A lone phenylalanine was the only aromatic residue in a site of helices, strands and loops on the target, small ribosomal subunit protein uS8 from Aliivibrio fischeri. The binder was a nanobody, numbered here sequentially rather than by an antibody scheme. All structures and outcomes were computed, and none was checked by experiment.

Target sequence: MSMQDPISDMLTRVRNGQSANKVAVKMPSSKLKVAIAALLKAEGYIADFAVEGDIKPELEITLKYFQAKPVIEQIQRVSRPGLRVYKKNDALPSVMGGLGIAVVSTSKGLMSDRAARKAGLGGEIICYVA

Starting nanobody: EVQLVESGGGVVQPGGSLRLSCAASGFTFSVLFMYWYRQAAGIERELIASIDSGGYIRYVKSVKGRFTISRDNSENTMYLQMNSLRAEDTGLYYCAKFVLVIERGPDPVVRVFDYWGQGTLVTVSS

The two are predicted to dock like this:
């Protein structure tokens, strides 16, 4: 497989799907992709997600729009396989002054920067979402 | 902690049937994905059937119509009923699950656990 960063692929598919006003986007499923989708749904950025598989499991993300505009205005990969980004609790980034979130992978699970600060945890910065 | 215990494998003649079980514990019911994989000697594991948290079931083409996945919610056990078995169904059968735990609230936390059973051997031969 020539795909070097499946998470970047996921975020690009979401971004492109919203730009094309699609109802949903599909991609190969993985544990981390499912966790990101679950957090995005819980944070209100996507409408739903499902995992379906005939031969290889696929993740389907149902995109969310408000007043005909995508709810996700910005979605951006941060940590990459060739350059991982880890931050301690006191160095966690804030996205758009708190109007967005940083998705942080911590020892206690995947959560927003706000949840990580509250829990006293640092971790790998997966992506920004606003 | 989540544990997977597989059973029900054995030796069977072509055309025969077997019922595999996968007992799982420690699930939350918010999001739960469970899978059956099989592995023939010398090749990669292949997904053959799945059931998602909403009860939606999928099968790969080679087993569709012959295998049936089901779940006993009261015991948190998944089953794979295998009918009309063929020699090519021989292999080590694994159950696997992705347990998705969501701590809801103003600051949600998502945890994903990847669990595999030990495998149960199915041999279809004369």
């Amino acid at each position: 497989m020539s795909m070097q960063d499946p998470i970047s692929d996921m975020l690009t598919r979401v971004r492109n799907g919203q730009s094309a006003n699609k109802v949903a986007v599909k991609m190969p499923s993985s544990k981390l992709k499912v966790a990101i989708a679950a957090l995005l749904k819980a944070e209100g950025y996507i409408a739903d997600f499902a995992v379906e598989g005939d031969i290889k499991p696929e993740l389907e993300i149902t995109l969310k729009y408000f007043q005909a505009k995508p709810v996700i205005e910005q979605i951006q990969r941060v940590s990459r396989p060739g350059l991982r980004v880890y931050k301690k609790n006191d160095a966690l980034p804030s996205v758009m002054g708190g109007l967005g979130i940083a998705v942080v992978s911590t020892s206690k699970g995947l959560m927003s920067d706000r949840a990580a600060r509250k829990a006293g945890l640092g971790g790998e910065i997966i992506c920004y979402v606003a | 902690e989540v544990q997977l215990v597989e059973s029900g494998g054995g030796v069977v003649q072509p055309g025969g049937s077997l019922r595999l079980s996968c007992a799982a514990s420690g699930f939350t019911f918010s999001v739960l994905f469970m899978y059956w994989y099989r592995q023939a000697a010398g090749i990669e594991r292949e997904l053959i059937a799945s059931i998602d948290s909403g009860g939606y079931i999928r099968y790969v083409k080679s087993v569709k119509g012959r295998f049936t996945i089901s779940r006993d919610n009261s015991e948190n056990t998944m089953y794979l009923q295998m009918n009309s078995l063929r020699a090519e169904d021989t292999g080590l059968y694994y159950c696997a699950k992705f347990v998705l735990v969501i701590e809801r609230g103003p600051d949600p936390v998502v945890r994903v656990f990847d669990y595999w059973g030990q495998g149960t051997l199915v041999t279809v031969s004369s």

Each variant was made from the best design so far, the incumbent, and compared with it.

## Pro106Tyr

Introducing Pro106Tyr into the binder left its predicted affinity about unchanged. An aromatic side chain replaced a rigid proline in CDR3, but neither version could be placed reliably on the target. The starting design remained the incumbent.

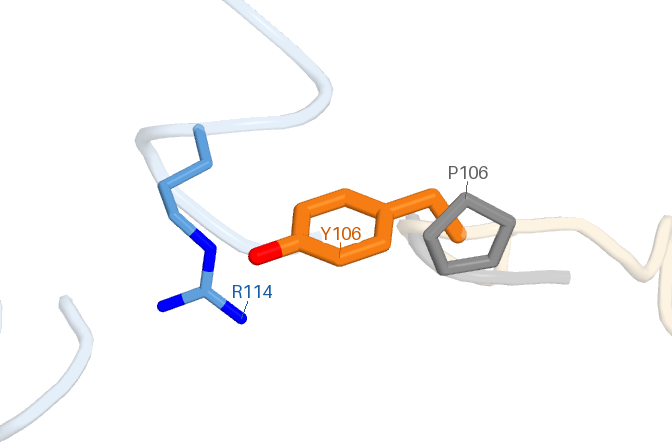
Pro106Tyr near target Arg114, with the old side chain gray, the new one orange and the target blue. Only one of the repeated predictions is pictured each time, with dashes for its possible hydrogen bonds; the text counts only contacts that most of the models share.

## Arg58Asn and Val110Ser

For the Arg58Asn and Val110Ser variant, the predicted verdict was an impaired binder. CDR2 lost a positive charge and CDR3 a hydrophobic side chain. With no dependable pose before or after, contacts could not explain the decline.

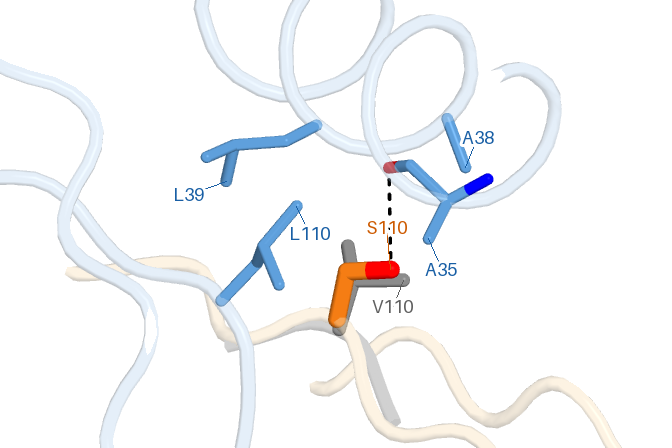
Val110Ser beside target Ala35, Ala38, Leu39 and Leu110.

## Ile102Val and Val110Ala

The Ile102Val and Val110Ala variant was dropped, as it was predicted to bind worse. Both mutations trimmed hydrophobic side chains in CDR3. Lost packing was a possible cause, but the pose remained uncertain and neither mutation was tried alone.

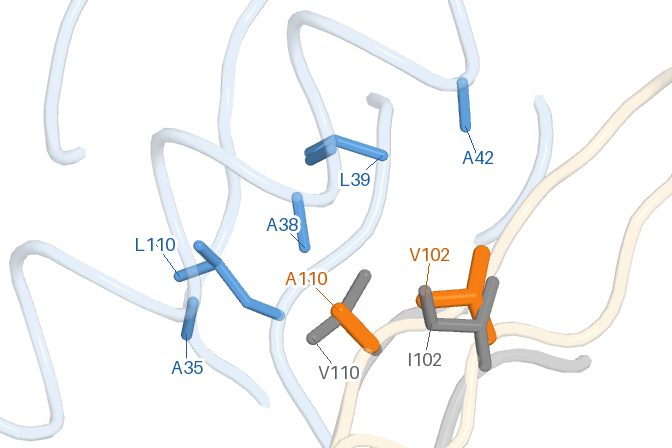
Ile102Val and Val110Ala with target Ala35, Ala38, Leu39, Ala42 and Leu110.

## Tyr56Arg and Arg58Tyr

Together, Tyr56Arg and Arg58Tyr raised predicted affinity, and a credible pose emerged. In CDR2, Arg56 lay against target Glu52, Gly53 and Asp54, forming a salt bridge with Glu52. The binder's Tyr58 rested on target Ile55, Lys56 and Pro57. A positive charge thus met an acidic stretch, and a ring found nonpolar surface. Both mutations were carried forward.

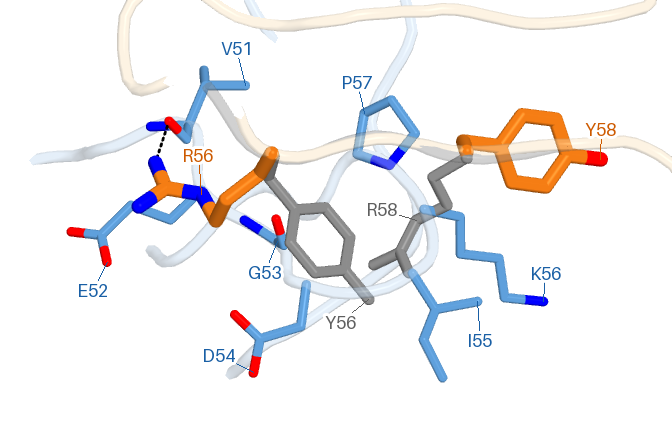
Tyr56Arg and Arg58Tyr along target Val51 through Pro57, with the old binder laid onto the new pose.

## Arg56His and Val112Tyr

Introducing Arg56His and Val112Tyr left modelled affinity much the same. His56 gave up the salt bridge and only grazed target Ala50, Val51 and Glu52, while Tyr112 in CDR3 met target Lys31 and Ala35 as valine had. Among other shifts, binder Asp52 gained a hydrogen bond to the backbone of target Glu52, perhaps compensating. The incumbent stayed.

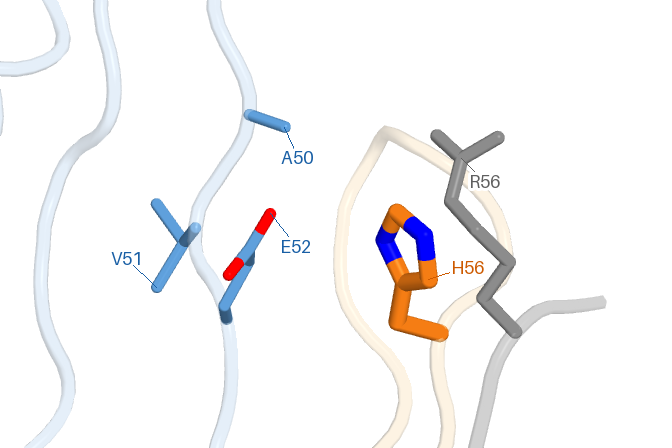
Arg56His near target Ala50, Val51 and Glu52, with the old binder laid onto the new pose.

## Tyr58Asp

The computed verdict on Tyr58Asp was a weaker binder. The ring that had covered target Ile55, Lys56 and Pro57 was gone, and so was any reliable pose. A short, negative side chain may have been unwelcome near target Glu52 and Asp54.

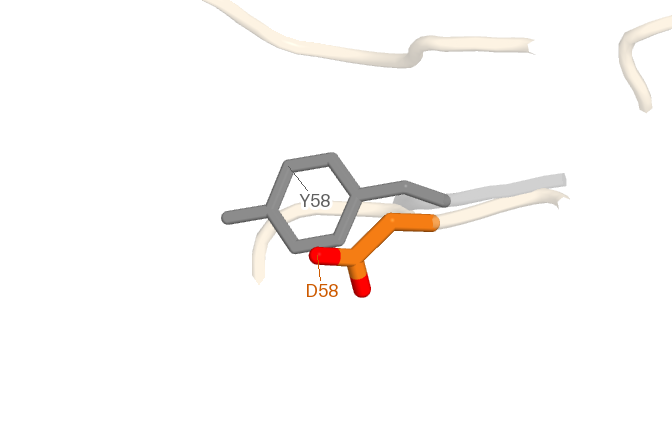
Tyr58Asp, with the old binder laid onto the new pose and no target residue near enough to draw.

## Phe98Gln and Val109Ile

The Phe98Gln and Val109Ile variant was discarded, with far worse predicted binding. In the incumbent's CDR3, Phe98 touched target Lys31, and Val109 sat against target Gly109 and Met111. The variant had no trustworthy pose. Added polarity at 98, extra bulk at 109, or both could have been responsible.

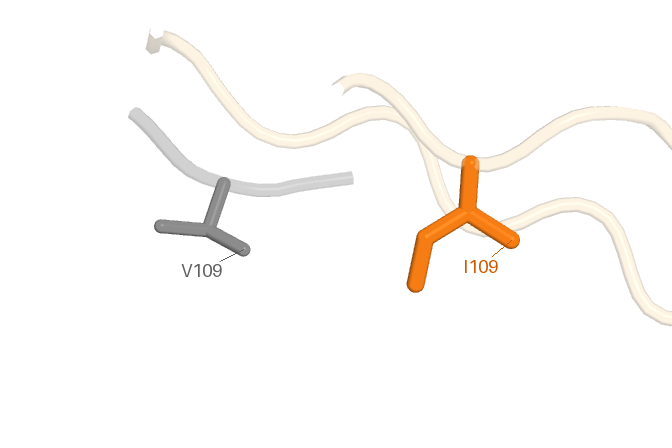
Val109Ile, with the old binder laid onto the new pose and no target residue near enough to draw.

## Pro108Ile

Pro108Ile lowered predicted affinity. This CDR3 proline had nestled against Leu39, Ala42 and Glu43 on a target helix, and without it the pose became uncertain. Since isoleucine is also hydrophobic, proline's compact shape or its restraint on the backbone probably mattered.

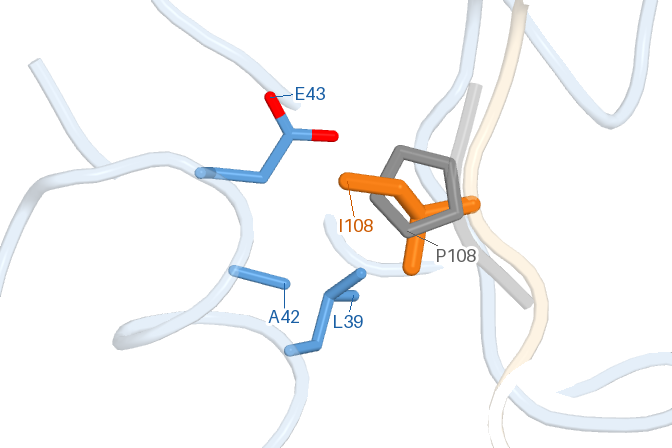
Pro108Ile beside target Leu39, Ala42 and Glu43.

## Tyr58Arg and Phe98Leu

Introducing Tyr58Arg and Phe98Leu left expected affinity roughly where it was. Arg58 exchanged tyrosine's packing for a salt bridge with target Asp54, while binder Arg56 lost its bridge to Glu52. Leu98 only brushed target Lys31. Gains and losses apparently balanced, and neither mutation was kept from this variant.

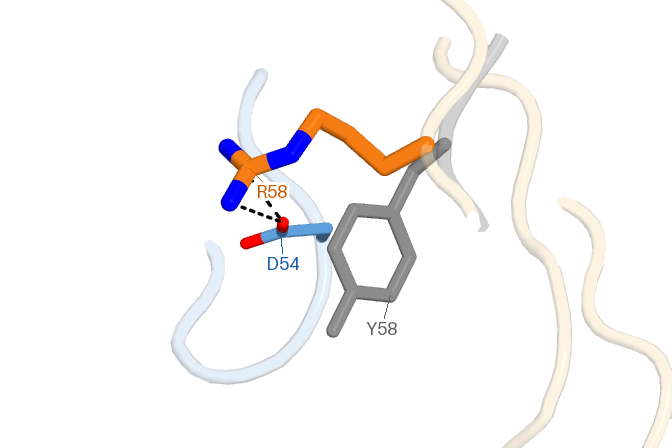
Tyr58Arg near target Asp54, with the old binder laid onto the new pose.

## Arg56Tyr

For Arg56Tyr, the predicted verdict was an equivalent binder. The restored tyrosine touched target Glu52 without a salt bridge, and binder Ile57 gained a backbone hydrogen bond with target Asp54. This variant differed from the start only by Arg58Tyr, suggesting that mutation was sufficient for the earlier gain. The incumbent retained Arg56.

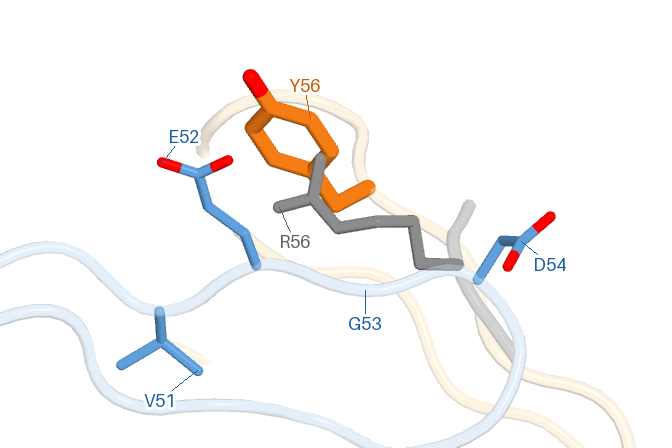
Arg56Tyr beside target Val51, Glu52, Gly53 and Asp54.

## Val31Ile and Phe98Leu

The Val31Ile and Phe98Leu variant was a keeper, predicted to bind slightly better. Binder position 31, in CDR1, made no persistent target contact before or after. Leu98 met target Val51, a plausible hydrophobic match, where phenylalanine had met Lys31. Contacts also shifted elsewhere, so neither mutation could claim the small gain. Both entered the incumbent.

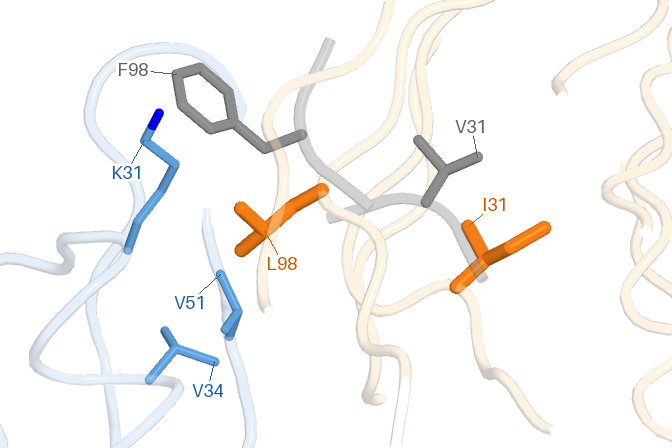
Val31Ile and Phe98Leu with target Lys31, Val34 and Val51.

## Ile57Lys and Glu103Asp

Combining Ile57Lys and Glu103Asp sharply lowered computed affinity and left no reliable pose. Neither Ile57 in CDR2 nor Glu103 in CDR3 had consistently touched the target in the incumbent, so direct contacts did not explain the loss.

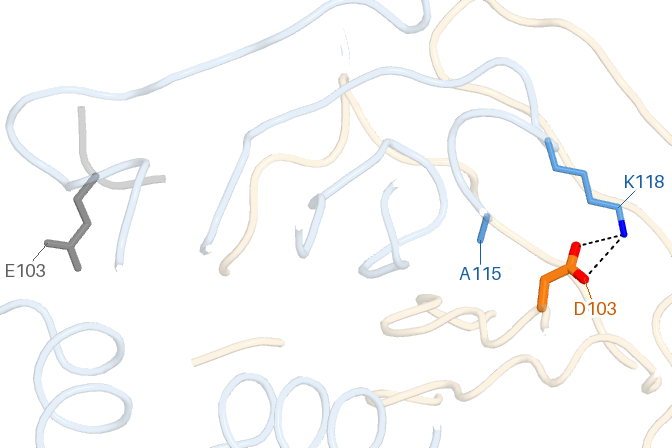
Glu103Asp near target Ala115 and Lys118, with the old binder laid onto the new pose.

## Pro106Asp and Pro108Asn

Introducing Pro106Asp and Pro108Asn decreased predicted affinity. Position 106 traded a glancing contact with target Arg114 for one with Lys118, and Asn108 kept target Ala42 but lost Glu43. The salt bridge from binder Asp107 to target Arg114 disappeared, as did the hydrogen bond from binder Arg111 to the backbone of target Lys108. Removing both prolines may have loosened CDR3.

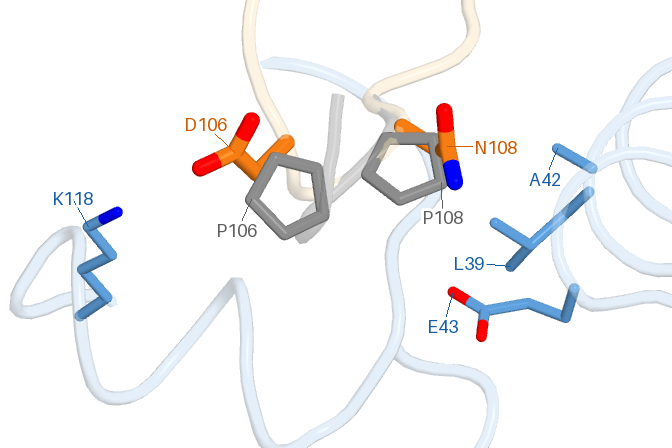
Pro106Asp and Pro108Asn with target Leu39, Ala42, Glu43 and Lys118.

## Phe33Ile

The modelled verdict on Phe33Ile was an improved binder, which became the incumbent. In CDR1, phenylalanine had spread across target Val51, Gly53, Asp54 and Pro57, whereas isoleucine touched only Val51. The reduced contact did not itself explain the gain, though a smaller aliphatic side chain may have fitted more easily beside the target loop.

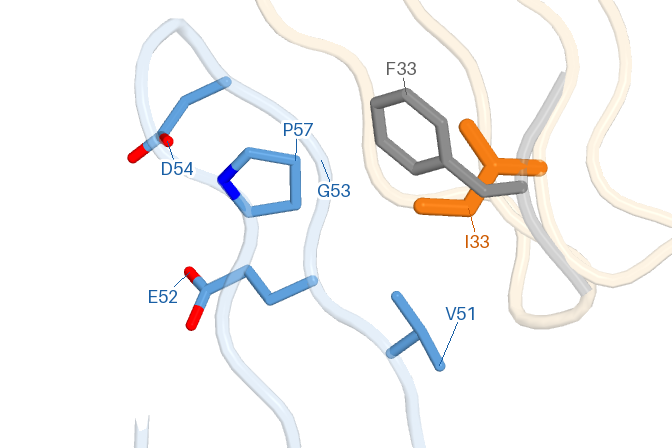
Phe33Ile beside target Val51, Glu52, Gly53, Asp54 and Pro57.

## Ile33Phe and Tyr58Asn

The Ile33Phe and Tyr58Asn variant was set aside for weaker predicted binding. Phe33 reached target Val51, Glu52 and Gly53, while Asn58 kept target Asp54 but lost Ile55. Undoing the previous gain probably contributed, and losing the tyrosine ring may have too. A new backbone hydrogen bond between binder Ser53 and target Val51 did not make up the difference.

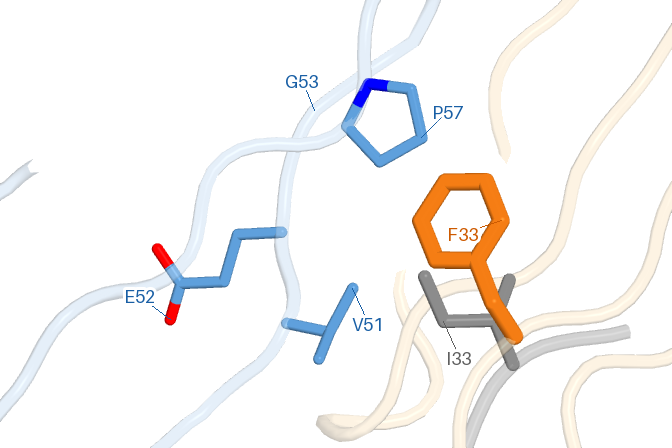
Ile33Phe beside target Val51, Glu52, Gly53 and Pro57.

## Glu103Asp

On its own, Glu103Asp greatly lowered predicted affinity, and the binder could no longer be placed with confidence. This mutation could therefore have accounted for the earlier loss alongside Ile57Lys. Glu103 had no lasting target contact and aspartate preserved its charge, so its extra length perhaps supported the shape of CDR3.

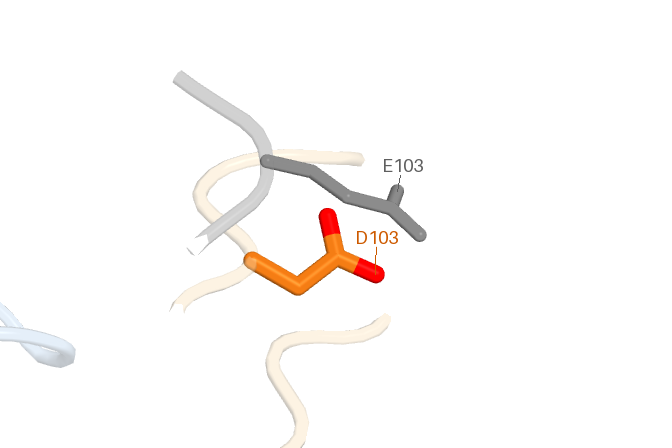
Glu103Asp, with the old binder laid onto the new pose and no target residue near enough to draw.

## The final design and what the predictions favored

The best design carried Val31Ile, Phe33Ile, Tyr56Arg, Arg58Tyr and Phe98Leu. It was predicted to bind far better than the start, with moderate confidence in its interface.

Final nanobody: EVQLVESGGGVVQPGGSLRLSCAASGFTFSILIMYWYRQAAGIERELIASIDSGGRIYYVKSVKGRFTISRDNSENTMYLQMNSLRAEDTGLYYCAKLVLVIERGPDPVVRVFDYWGQGTLVTVSS

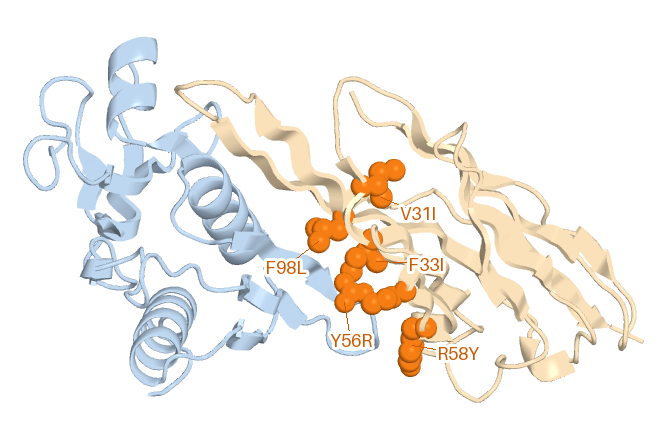
The final complex, with the target pale blue, the binder pale orange and the mutated side chains as orange spheres.

The predictions favored a largely hydrophobic CDR3 against the target's helices and neighboring strands. Binder Leu100 met target Ala38 and Phe49, the site's lone aromatic, and Pro108 fitted against Leu39, Ala42 and Glu43. Binder Val109 covered target Gly109 and Met111, while Val110 lay on Ala35, Ala38 and Leu39 and paired backbones with Leu110. Binder Leu98, Val112 and Asp114 gathered around target Lys31. Binder Asp107 formed a salt bridge with target Lys118, and binder Arg111 rested against target Lys108.

Outside CDR3, the predictions favored isoleucine over phenylalanine at binder position 33, facing target Val51, and tyrosine at 58, facing Asp54 and Ile55. Arginine at 58 was tolerated alongside Arg56 and Leu98, and position 56 did not need a salt bridge. The changes to avoid were aspartate at 58, shortening Glu103 and replacing Pro108. Shrinking Val110, making position 98 polar and enlarging Val109 also looked unfavorable, although each was seen only with another mutation.